Biochemist: The target is the bacterial molybdopterin synthase sulfur carrier subunit: MITVHIKLFALGRELIGTGELDWNCPEGTTVETLLKQLKNEYPRFAELTSFLTAVNMEYVEPNTALKDGDEVAIIPPVSGG

The starting nanobody, numbered sequentially, is: QVQLVESGGGLVRPGGSLRLSCAASGSTFRFFLMGWYRQAPGKQRELVARISPGGRADYADSVKGRFTISRDNAKNAVYLQMNSLKPEDTAVYYCNALNLRDPAAEYWGQGTQVTVSS

A model of the two together, with the target as the first chain:
Amino acid sequence: MITVHIKLFALGRELIGTGELDWNCPEGTTVETLLKQLKNEYPRFAELTSFLTAVNMEYVEPNTALKDGDEVAIIPPVSGG
Amino acid sequence: QVQLVESGGGLVRPGGSLRLSCAASGSTFRFFLMGWYRQAPGKQRELVARISPGGRADYADSVKGRFTISRDNAKNAVYLQMNSLKPEDTAVYYCNALNLRDPAAEYWGQGTQVTVSS
């Protein structure tokens, strides 16, 4: 098991109710798998239809493998109101 | 506290070009995801382009190939080069900054008007 530190921005922050969330997952979990796990735990997360993911402040592809202690940012567009 | 100041807006004919600038104050620019948003009258504000601290960019489909976002970390500045401008690009353009280390830290500029008209 590894622990990653999720940073939630904009609508993602509103839907989950916090800007920061620690997440435990199996070794070898990818960004894509993490996002599916979040949708299962927080059904309203599915309302995010467009966003980018960064790991340790760099944009990543969905198949990127996570490591223990990674900072994972979920960054939808900031709502224009 | 961070302040963002946009400049470079104006009136231009279809097919023309403009370059927007956004100057950021403070010492935390290296953590910022910088972005340009725009809002036309009667419409919601929409994302135009974003650039990561490491210089990777993403674009709205409507501007891909015409607009280029760039950043100069030494000057704490972000730019939007807008080429092949169309009337539908007419809007107030806003600079936005998100601190990737602190999700509560979000900053907006005052906006700069871009008008594309014959």
């Amino acid at each position: 098991m590894i622990t990653v530190h999720i940073k939630l921005f904009a609508l993602g922050r509103e839907l989950i109710g916090t800007g920061e969330l620690d997440w435990n997952c199996p070794e070898g979990t990818t960004v894509e798998t993490l996002l599916k796990q979040l949708k299962n735990e927080y059904p309203r997360f599915a309302e995010l239809t467009s966003f980018l993911t960064a790991v340790n402040m760099e944009y990543v592809e969905p198949n990127t493998a996570l490591k223990d202690g990674d900072e994972v940012a979920i960054i939808p567009p900031v709502s224009g109101g | 506290q961070v302040q963002l100041v946009e400049s470079g807006g104006g009136l231009v004919r279809p097919g023309g070009s403009l370059r927007l600038s956004c100057a950021a104050s403070g010492s935390t620019f290296r953590f910022f995801l910088m972005g340009w948003y725009r809002q036309a009258p009667g419409k919601q504000r929409e994302l135009v382009a974003r650039i990561s601290p490491g210089g990777r960019a993403d674009y709205a489909d409507s501007v891909k190939g015409r607009f280029t976002i760039s950043r100069d970390n030494a000057k704490n500045a972000v730019y939007l080069q807008m080429n092949s401008l169309k009337p539908e690009d007419t809007a107030v353009y806003y600079c936005n900054a998100l601190n990737l280390r602190d999700p509560a830290a979000e900053y907006w500029g005052q906006g700069t008007q871009v008008t594309v008209s014959s």

Structural biologist: All the structures and binding outcomes here are computed predictions, and none comes from an experiment.

Biochemist: What happens with R50K and N96V in the binder?

Structural biologist: R50, in CDR2, rests against target L52 and hydrogen-bonds to the backbone of target I75 and P76. N96, in CDR3, only grazes target V78. The variant ranks far worse, with no reliable pose. Lysine may be unable to reproduce arginine's hydrogen bonds, though either mutation could be responsible.

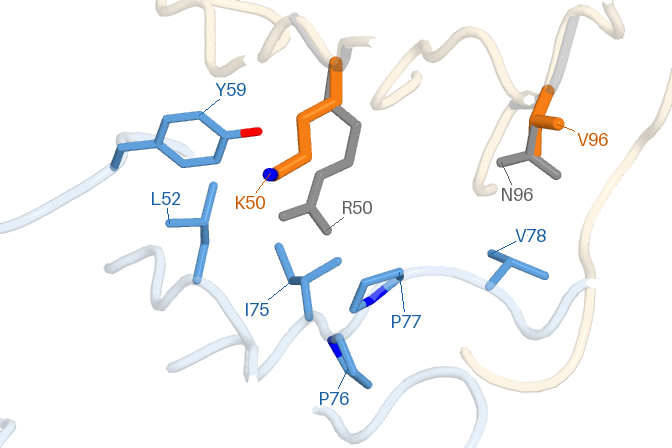
R50K and N96V laid onto the earlier pose near target L52, I75, P76 and V78, with old side chains gray, new ones orange and target residues blue. These views use one predicted model apiece and draw its polar contacts as dashes; the text counts only contacts that most of the models share.

Biochemist: And N99K with L100W, both in CDR3?

Structural biologist: N99 just brushes target F9, while L100 lies against the target's hydrophobic F9, M57 and I75. Predicted affinity is much lower. The binder's placement becomes uncertain, and the two effects can't be separated.

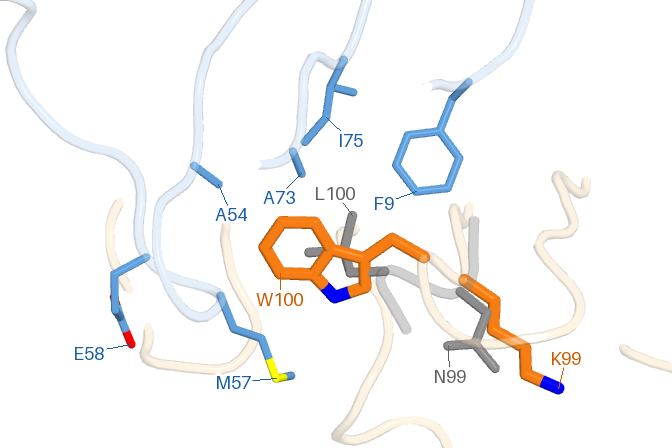
N99K and L100W near target F9, A54, M57 and I75.

Biochemist: What about N99V alone?

Structural biologist: It replaces the asparagine that skims target F9, and it is predicted to weaken binding greatly, leaving no dependable pose. So faint a contact doesn't explain that. Perhaps N99 helps shape CDR3, which could also account for the N99K result.

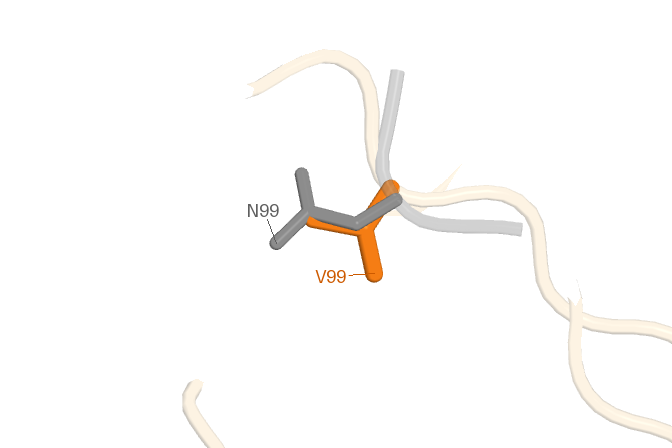
N99V, with no target residue close enough to be drawn.

Biochemist: How does the combination of D58E, L100R and P103G fare?

Structural biologist: D58, in CDR2, touches target L52. L100 covers target F9, M57 and I75, and P103, also in CDR3, meets target K7, F9, G19 and E20. The variant ranks much worse and has no convincing placement. Putting a charge on a hydrophobic patch or losing proline's rigidity could each be costly, but neither is isolated.

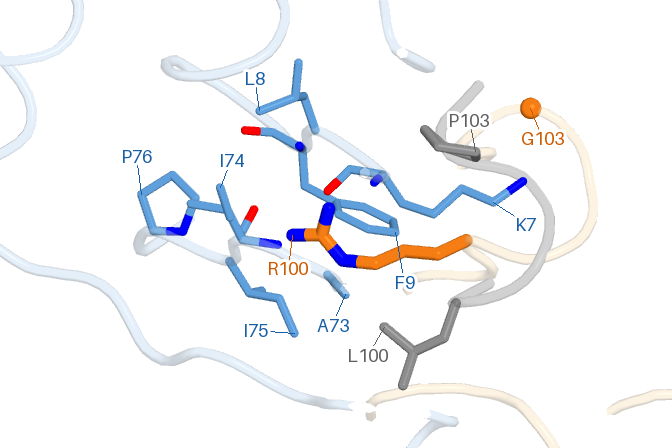
L100R and P103G laid onto the earlier pose near target K7, F9, A73 and I75.

Biochemist: What does A104W do?

Structural biologist: A104, in CDR3, hardly reaches target R13. The mutation is predicted to strengthen binding, and this variant becomes the running best. The tryptophan lies against target R13, G19 and E20, and the backbone of binder P103 gains a hydrogen bond to R13, although binder E106 loses contact with target V78. The broad indole ring probably covers surface that alanine leaves exposed.

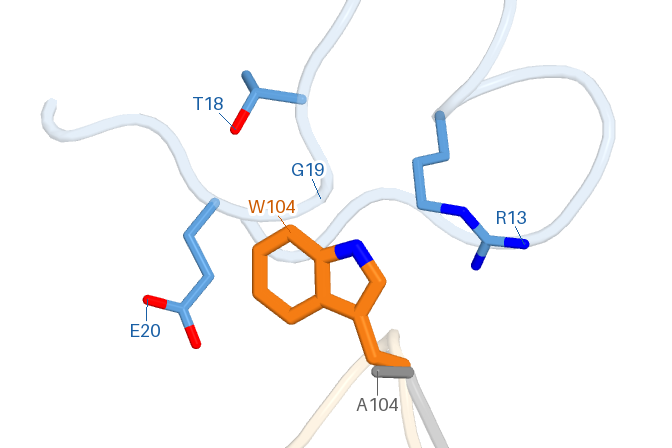
A104W beside target R13, T18, G19 and E20.

Biochemist: On that background, what about R30G with L100W?

Structural biologist: R30, in CDR1, has no lasting target contact, and L100 still sits on target F9, M57 and I75. Predicted affinity is higher, so both mutations join A104W in the running best.

G30 makes no steady contact either. W100 spreads across target K7, A54, N56, M57, E71 and A73, hydrogen-bonding to E71 through its side chain and to K7 through its backbone. Binder L33 picks up target F9, W104 reaches target T18, and binder G54 forms a backbone hydrogen bond with target M57. Binder R101 gives up target M57 and its salt bridge to E71.

A large ring with a hydrogen-bond donor seems to suit this partly polar patch, though R30G may contribute. The earlier result with L100W may reflect its partner N99K, or the absence of W104.

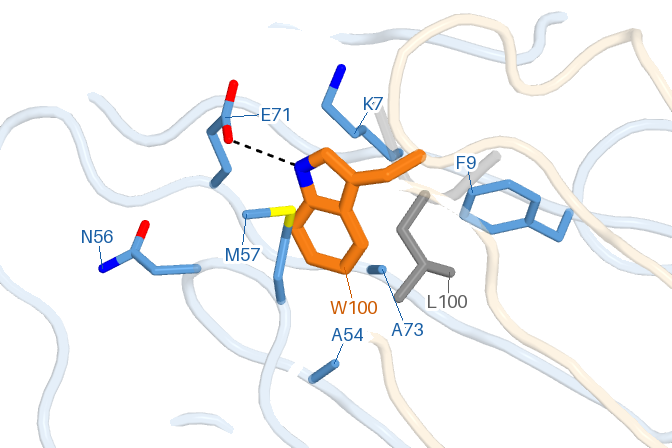
L100W among target K7, A54, N56, M57, E71 and A73.

Biochemist: How does S52L in the binder's CDR2 compare?

Structural biologist: S52 sits against target Y59. Leucine there is predicted to destabilize the complex severely, and no trustworthy pose emerges. With the surrounding loop as it stands, there may be too little room.

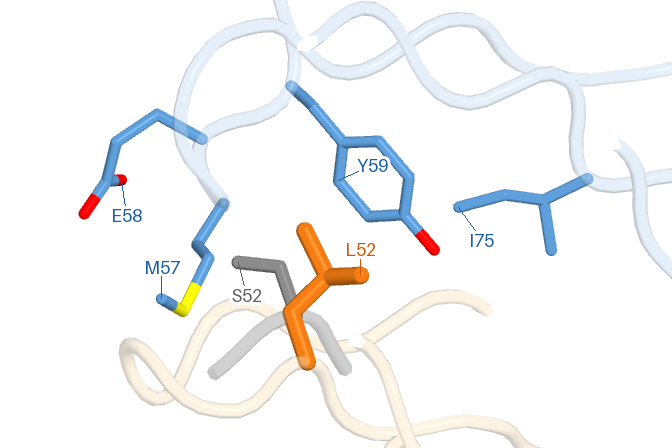
S52L near target M57, E58, Y59 and I75.

Biochemist: And R56S, in the same loop?

Structural biologist: R56 touches target E58 and Y59, forming a salt bridge with E58 and a hydrogen bond to the Y59 backbone. Predicted affinity is essentially unchanged, and the running best stays. Serine hydrogen-bonds to E58 and still touches Y59, while binder S52 gains a hydrogen bond to the target M57 backbone. Those bonds may offset the lost salt bridge.

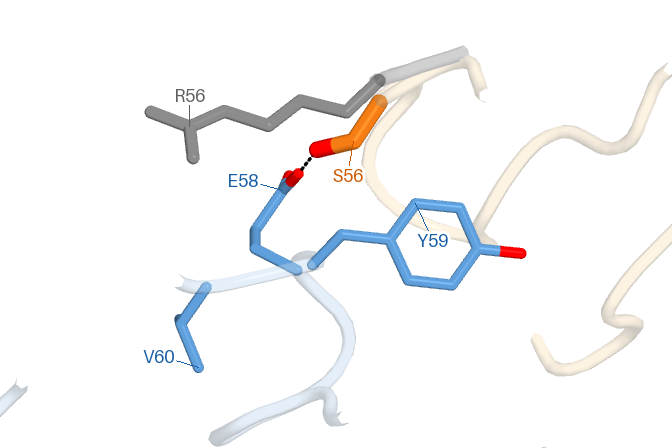
R56S beside target E58, Y59 and V60.

Biochemist: What if S52L comes with A57T?

Structural biologist: S52 leans on target Y59, and A57, also in CDR2, has no persistent contact. The pair ranks far below the running best, with no settled pose. That resembles S52L alone, so threonine apparently does nothing to accommodate the leucine.

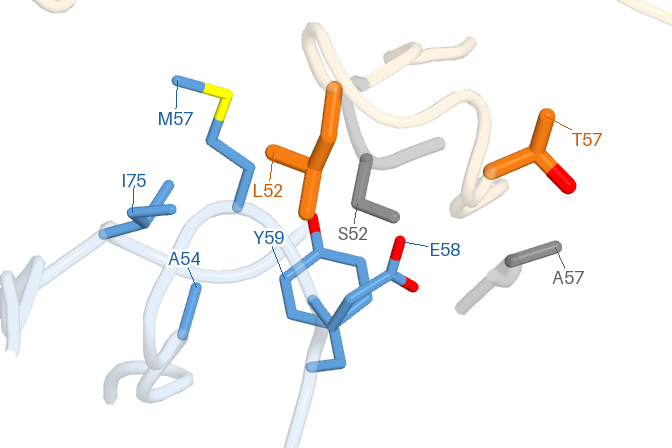
S52L and A57T near target A54, M57, E58, Y59 and I75.

Biochemist: What about S52F?

Structural biologist: This puts an aromatic ring where serine meets target Y59. It is predicted to weaken binding sharply, and the binder can't be placed reliably. Crowding within the otherwise unchanged loop is again plausible.

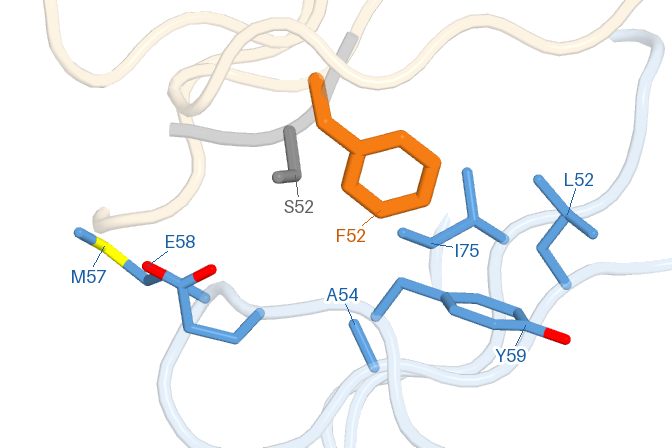
S52F near target M57, E58, Y59 and I75.

Biochemist: And L33W together with S52R?

Structural biologist: L33, in CDR1, nestles against target F9 and I75, and S52 against target Y59. Predicted affinity is far lower, with no credible pose. Both replacements add bulk and one adds charge, so either might disrupt the fit.

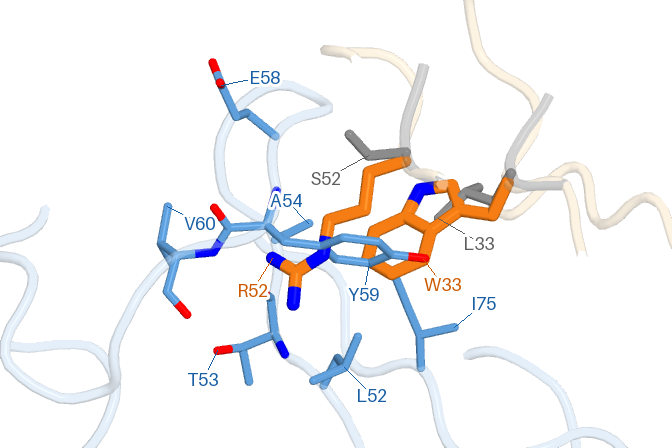
L33W and S52R laid onto the earlier pose near target A54, E58, Y59 and I75.

Biochemist: What does L33W do by itself?

Structural biologist: Only the leucine on target F9 and I75 changes. This variant also ranks far worse and lacks a dependable pose, so L33W needs no help from S52R to do that. The space probably fits leucine too closely to admit an indole.

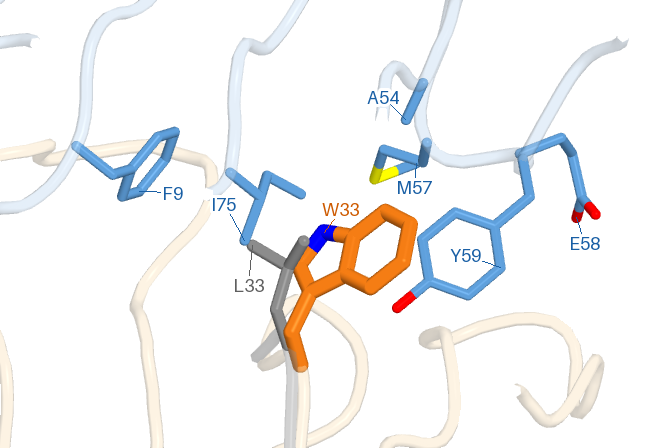
L33W near target F9, M57, Y59 and I75.

Biochemist: How about R56S with A57T?

Structural biologist: R56 holds the salt bridge to target E58 and contacts target Y59, while A57 has no steady partner. The variant ranks about level with the running best, which is kept. S56 hydrogen-bonds to E58 and the Y59 backbone, T57 only grazes Y59, and binder S52 again bonds to the target M57 backbone. Serine seems an adequate substitute, with threonine adding little.

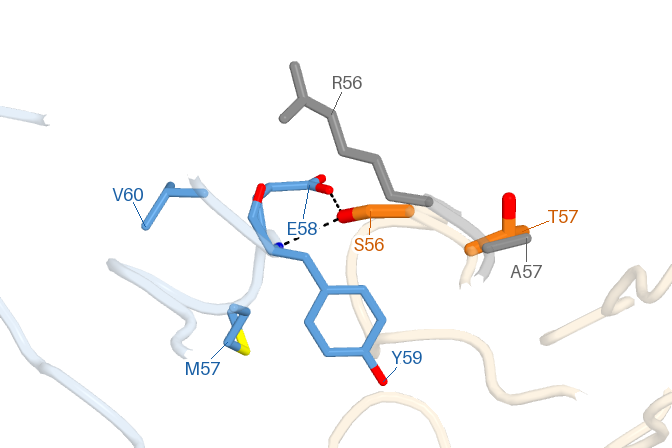
R56S and A57T beside target M57, E58, Y59 and V60.

Biochemist: What comes of L33V, G54N and D58Q?

Structural biologist: L33 contacts target F9 and I75, G54 in CDR2 shares a backbone hydrogen bond with target M57, and D58 touches target L52. Together the mutations are predicted to destabilize the complex greatly, leaving its geometry uncertain. Valine may fall short of the hydrophobic patch, or asparagine may disturb the glycine's turn, but I can't apportion the loss.

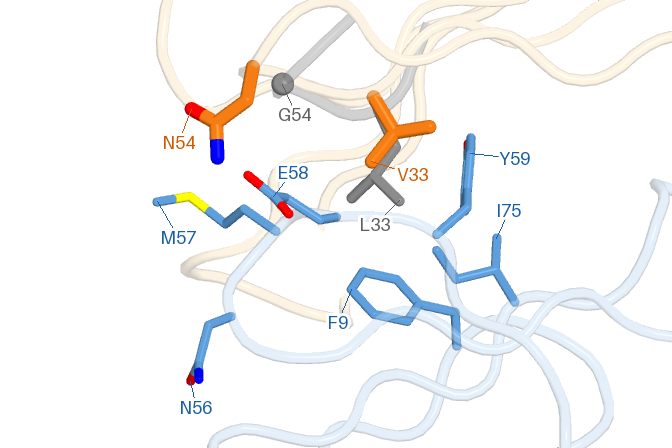
L33V and G54N near target F9, M57, Y59 and I75.

Biochemist: And F31P, R50K and G54F?

Structural biologist: F31, in CDR1, rests on target M57. R50 touches target L52 and bonds to the target I75 backbone, and G54 bonds to the M57 backbone. The result ranks much worse, without a believable pose. Both variants carrying R50K fare badly, which suggests arginine matters, but losing the aromatic ring or the glycine could be enough here.

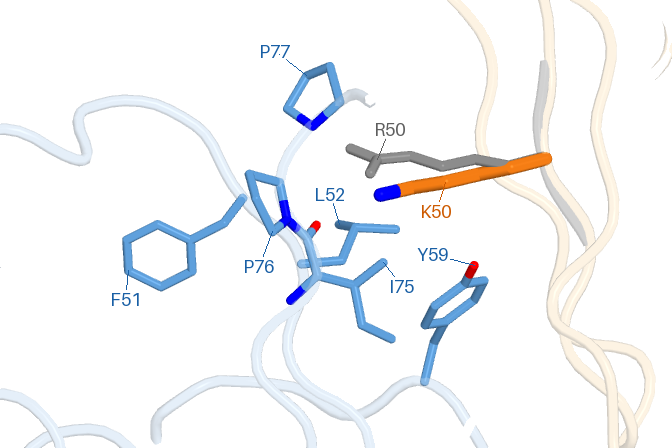
R50K laid onto the earlier pose near target L52, Y59, I75 and P76.

Biochemist: What happens when F32L accompanies S52L?

Structural biologist: F32, in CDR1, has no regular target contact, and S52 touches target Y59. Predicted affinity is lower than for the running best, though the drop is smaller than with S52L alone. Binder L52 now finds a place against target A54, E58 and Y59. However, binder L33 loses target F9, G54 loses its bond to target M57, and R56 no longer presses against target E58. L32 stays off the target, so it may ease the leucine's fit indirectly, through the packing of the loops.

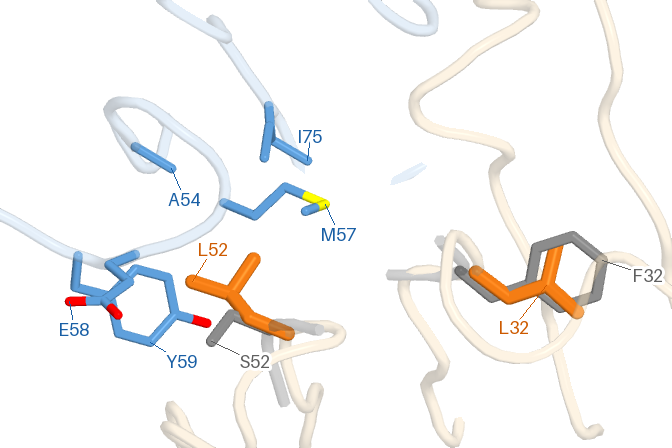
F32L and S52L near target A54, M57, E58, Y59 and I75.

Biochemist: And F32L, S52L and R56S together?

Structural biologist: In the running best, F32 is off the target, S52 touches target Y59, and R56 engages target E58 and Y59. This combination is predicted to stabilize the complex and becomes the new running best.

Binder L52 fits against target M57, E58, Y59 and I75, S56 touches Y59 and hydrogen-bonds to its backbone, and L32 still has no steady contact. Binder R50 trades target L52 for contact with I75 and a hydrogen bond to the P76 backbone. Binder D58 gains target Y59, while W100 loses its packing against target K7.

Only R56S separates this from the previous variant, yet alone it makes no appreciable difference. I infer that shortening residue 56 lets the leucine settle onto the hydrophobic surface.

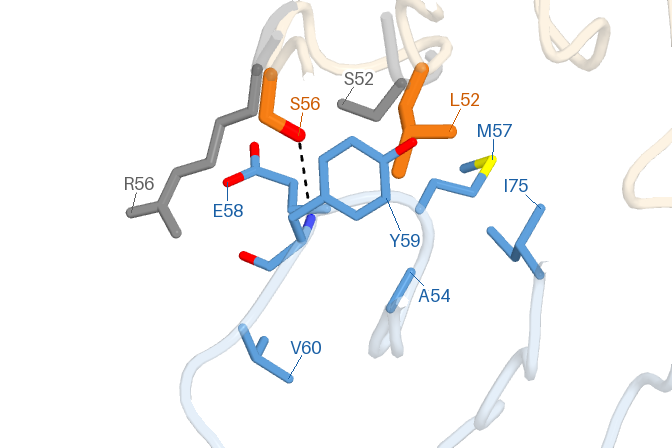
S52L and R56S beside target M57, E58, Y59 and I75.

Biochemist: From there, what do G54D and S56A do?

Structural biologist: G54 now only skims target M57 and E58, while S56 touches target Y59 and bonds to its backbone. The pair is predicted to weaken binding, so neither is kept. D54 contacts E58 and bonds to the Y59 backbone, but A56 scarcely reaches Y59. Binder E106 gains a salt bridge to target R13, and R50 returns to target L52. Meanwhile, binder L33, R50 and L52 lose target F9, I75 and M57, respectively. The missing hydroxyl, or an acid placed beside E58, may unsettle that packing.

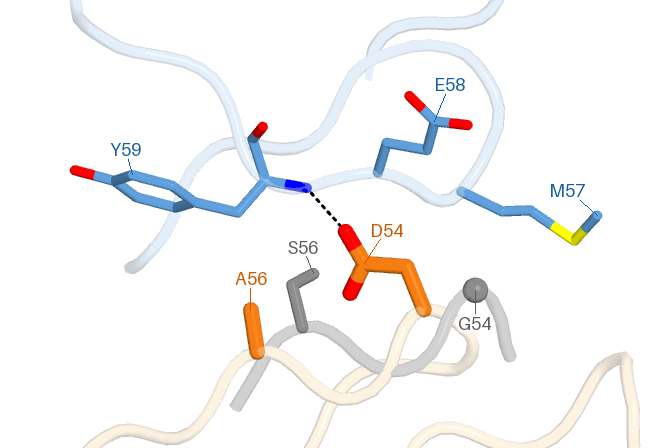
G54D and S56A beside target M57, E58 and Y59.

Biochemist: Which design is best overall?

Structural biologist: The one carrying R30G, F32L, S52L, R56S, L100W and A104W. It ranks far better than the start, and its interface is predicted with confidence.

Its sequence is: QVQLVESGGGLVRPGGSLRLSCAASGSTFGFLLMGWYRQAPGKQRELVARILPGGSADYADSVKGRFTISRDNAKNAVYLQMNSLKPEDTAVYYCNALNWRDPWAEYWGQGTQVTVSS

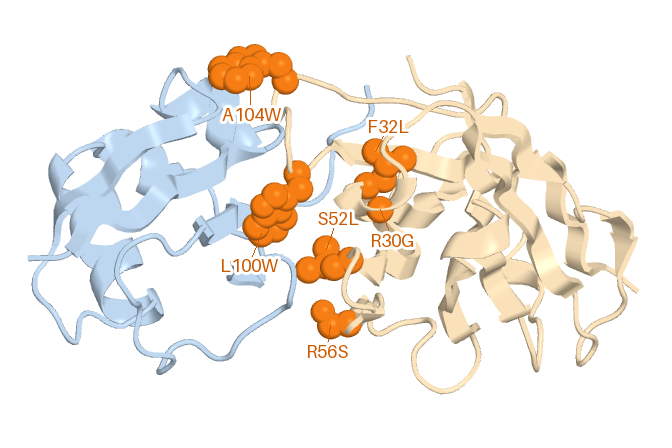
The whole final complex, with the target pale blue, the binder pale orange and side chains that differ from the start as orange spheres.

Biochemist: So what does this target want from a binder?

Structural biologist: The predictions favor close hydrophobic coverage of target F9, M57, Y59 and I75, supplied by the binder's F31, L33, L52 and L98. In CDR3, they favor tryptophan at 104, against target R13 and T18 to E20, beside the retained P103. They also favor tryptophan at 100, hydrogen-bonded to target E71, although that gain comes together with R30G.

In CDR2, the preferred design keeps arginine at 50 to bond with the target backbone and glycine at 54. Its leucine at 52 is favorable only alongside F32L and a small, hydrogen-bonding serine at 56. Framework residues Y37, R45, L47 and W108 hold the target's tail around P77 to G80, though no variant tests them.

The predictions argue against tryptophan at 33, replacing N99 despite its faint contact, and enlarging residue 52 without adjusting the residues around it. R50K, L100R, P103G and replacements of G54 also look unfavorable, but that evidence comes only from combinations.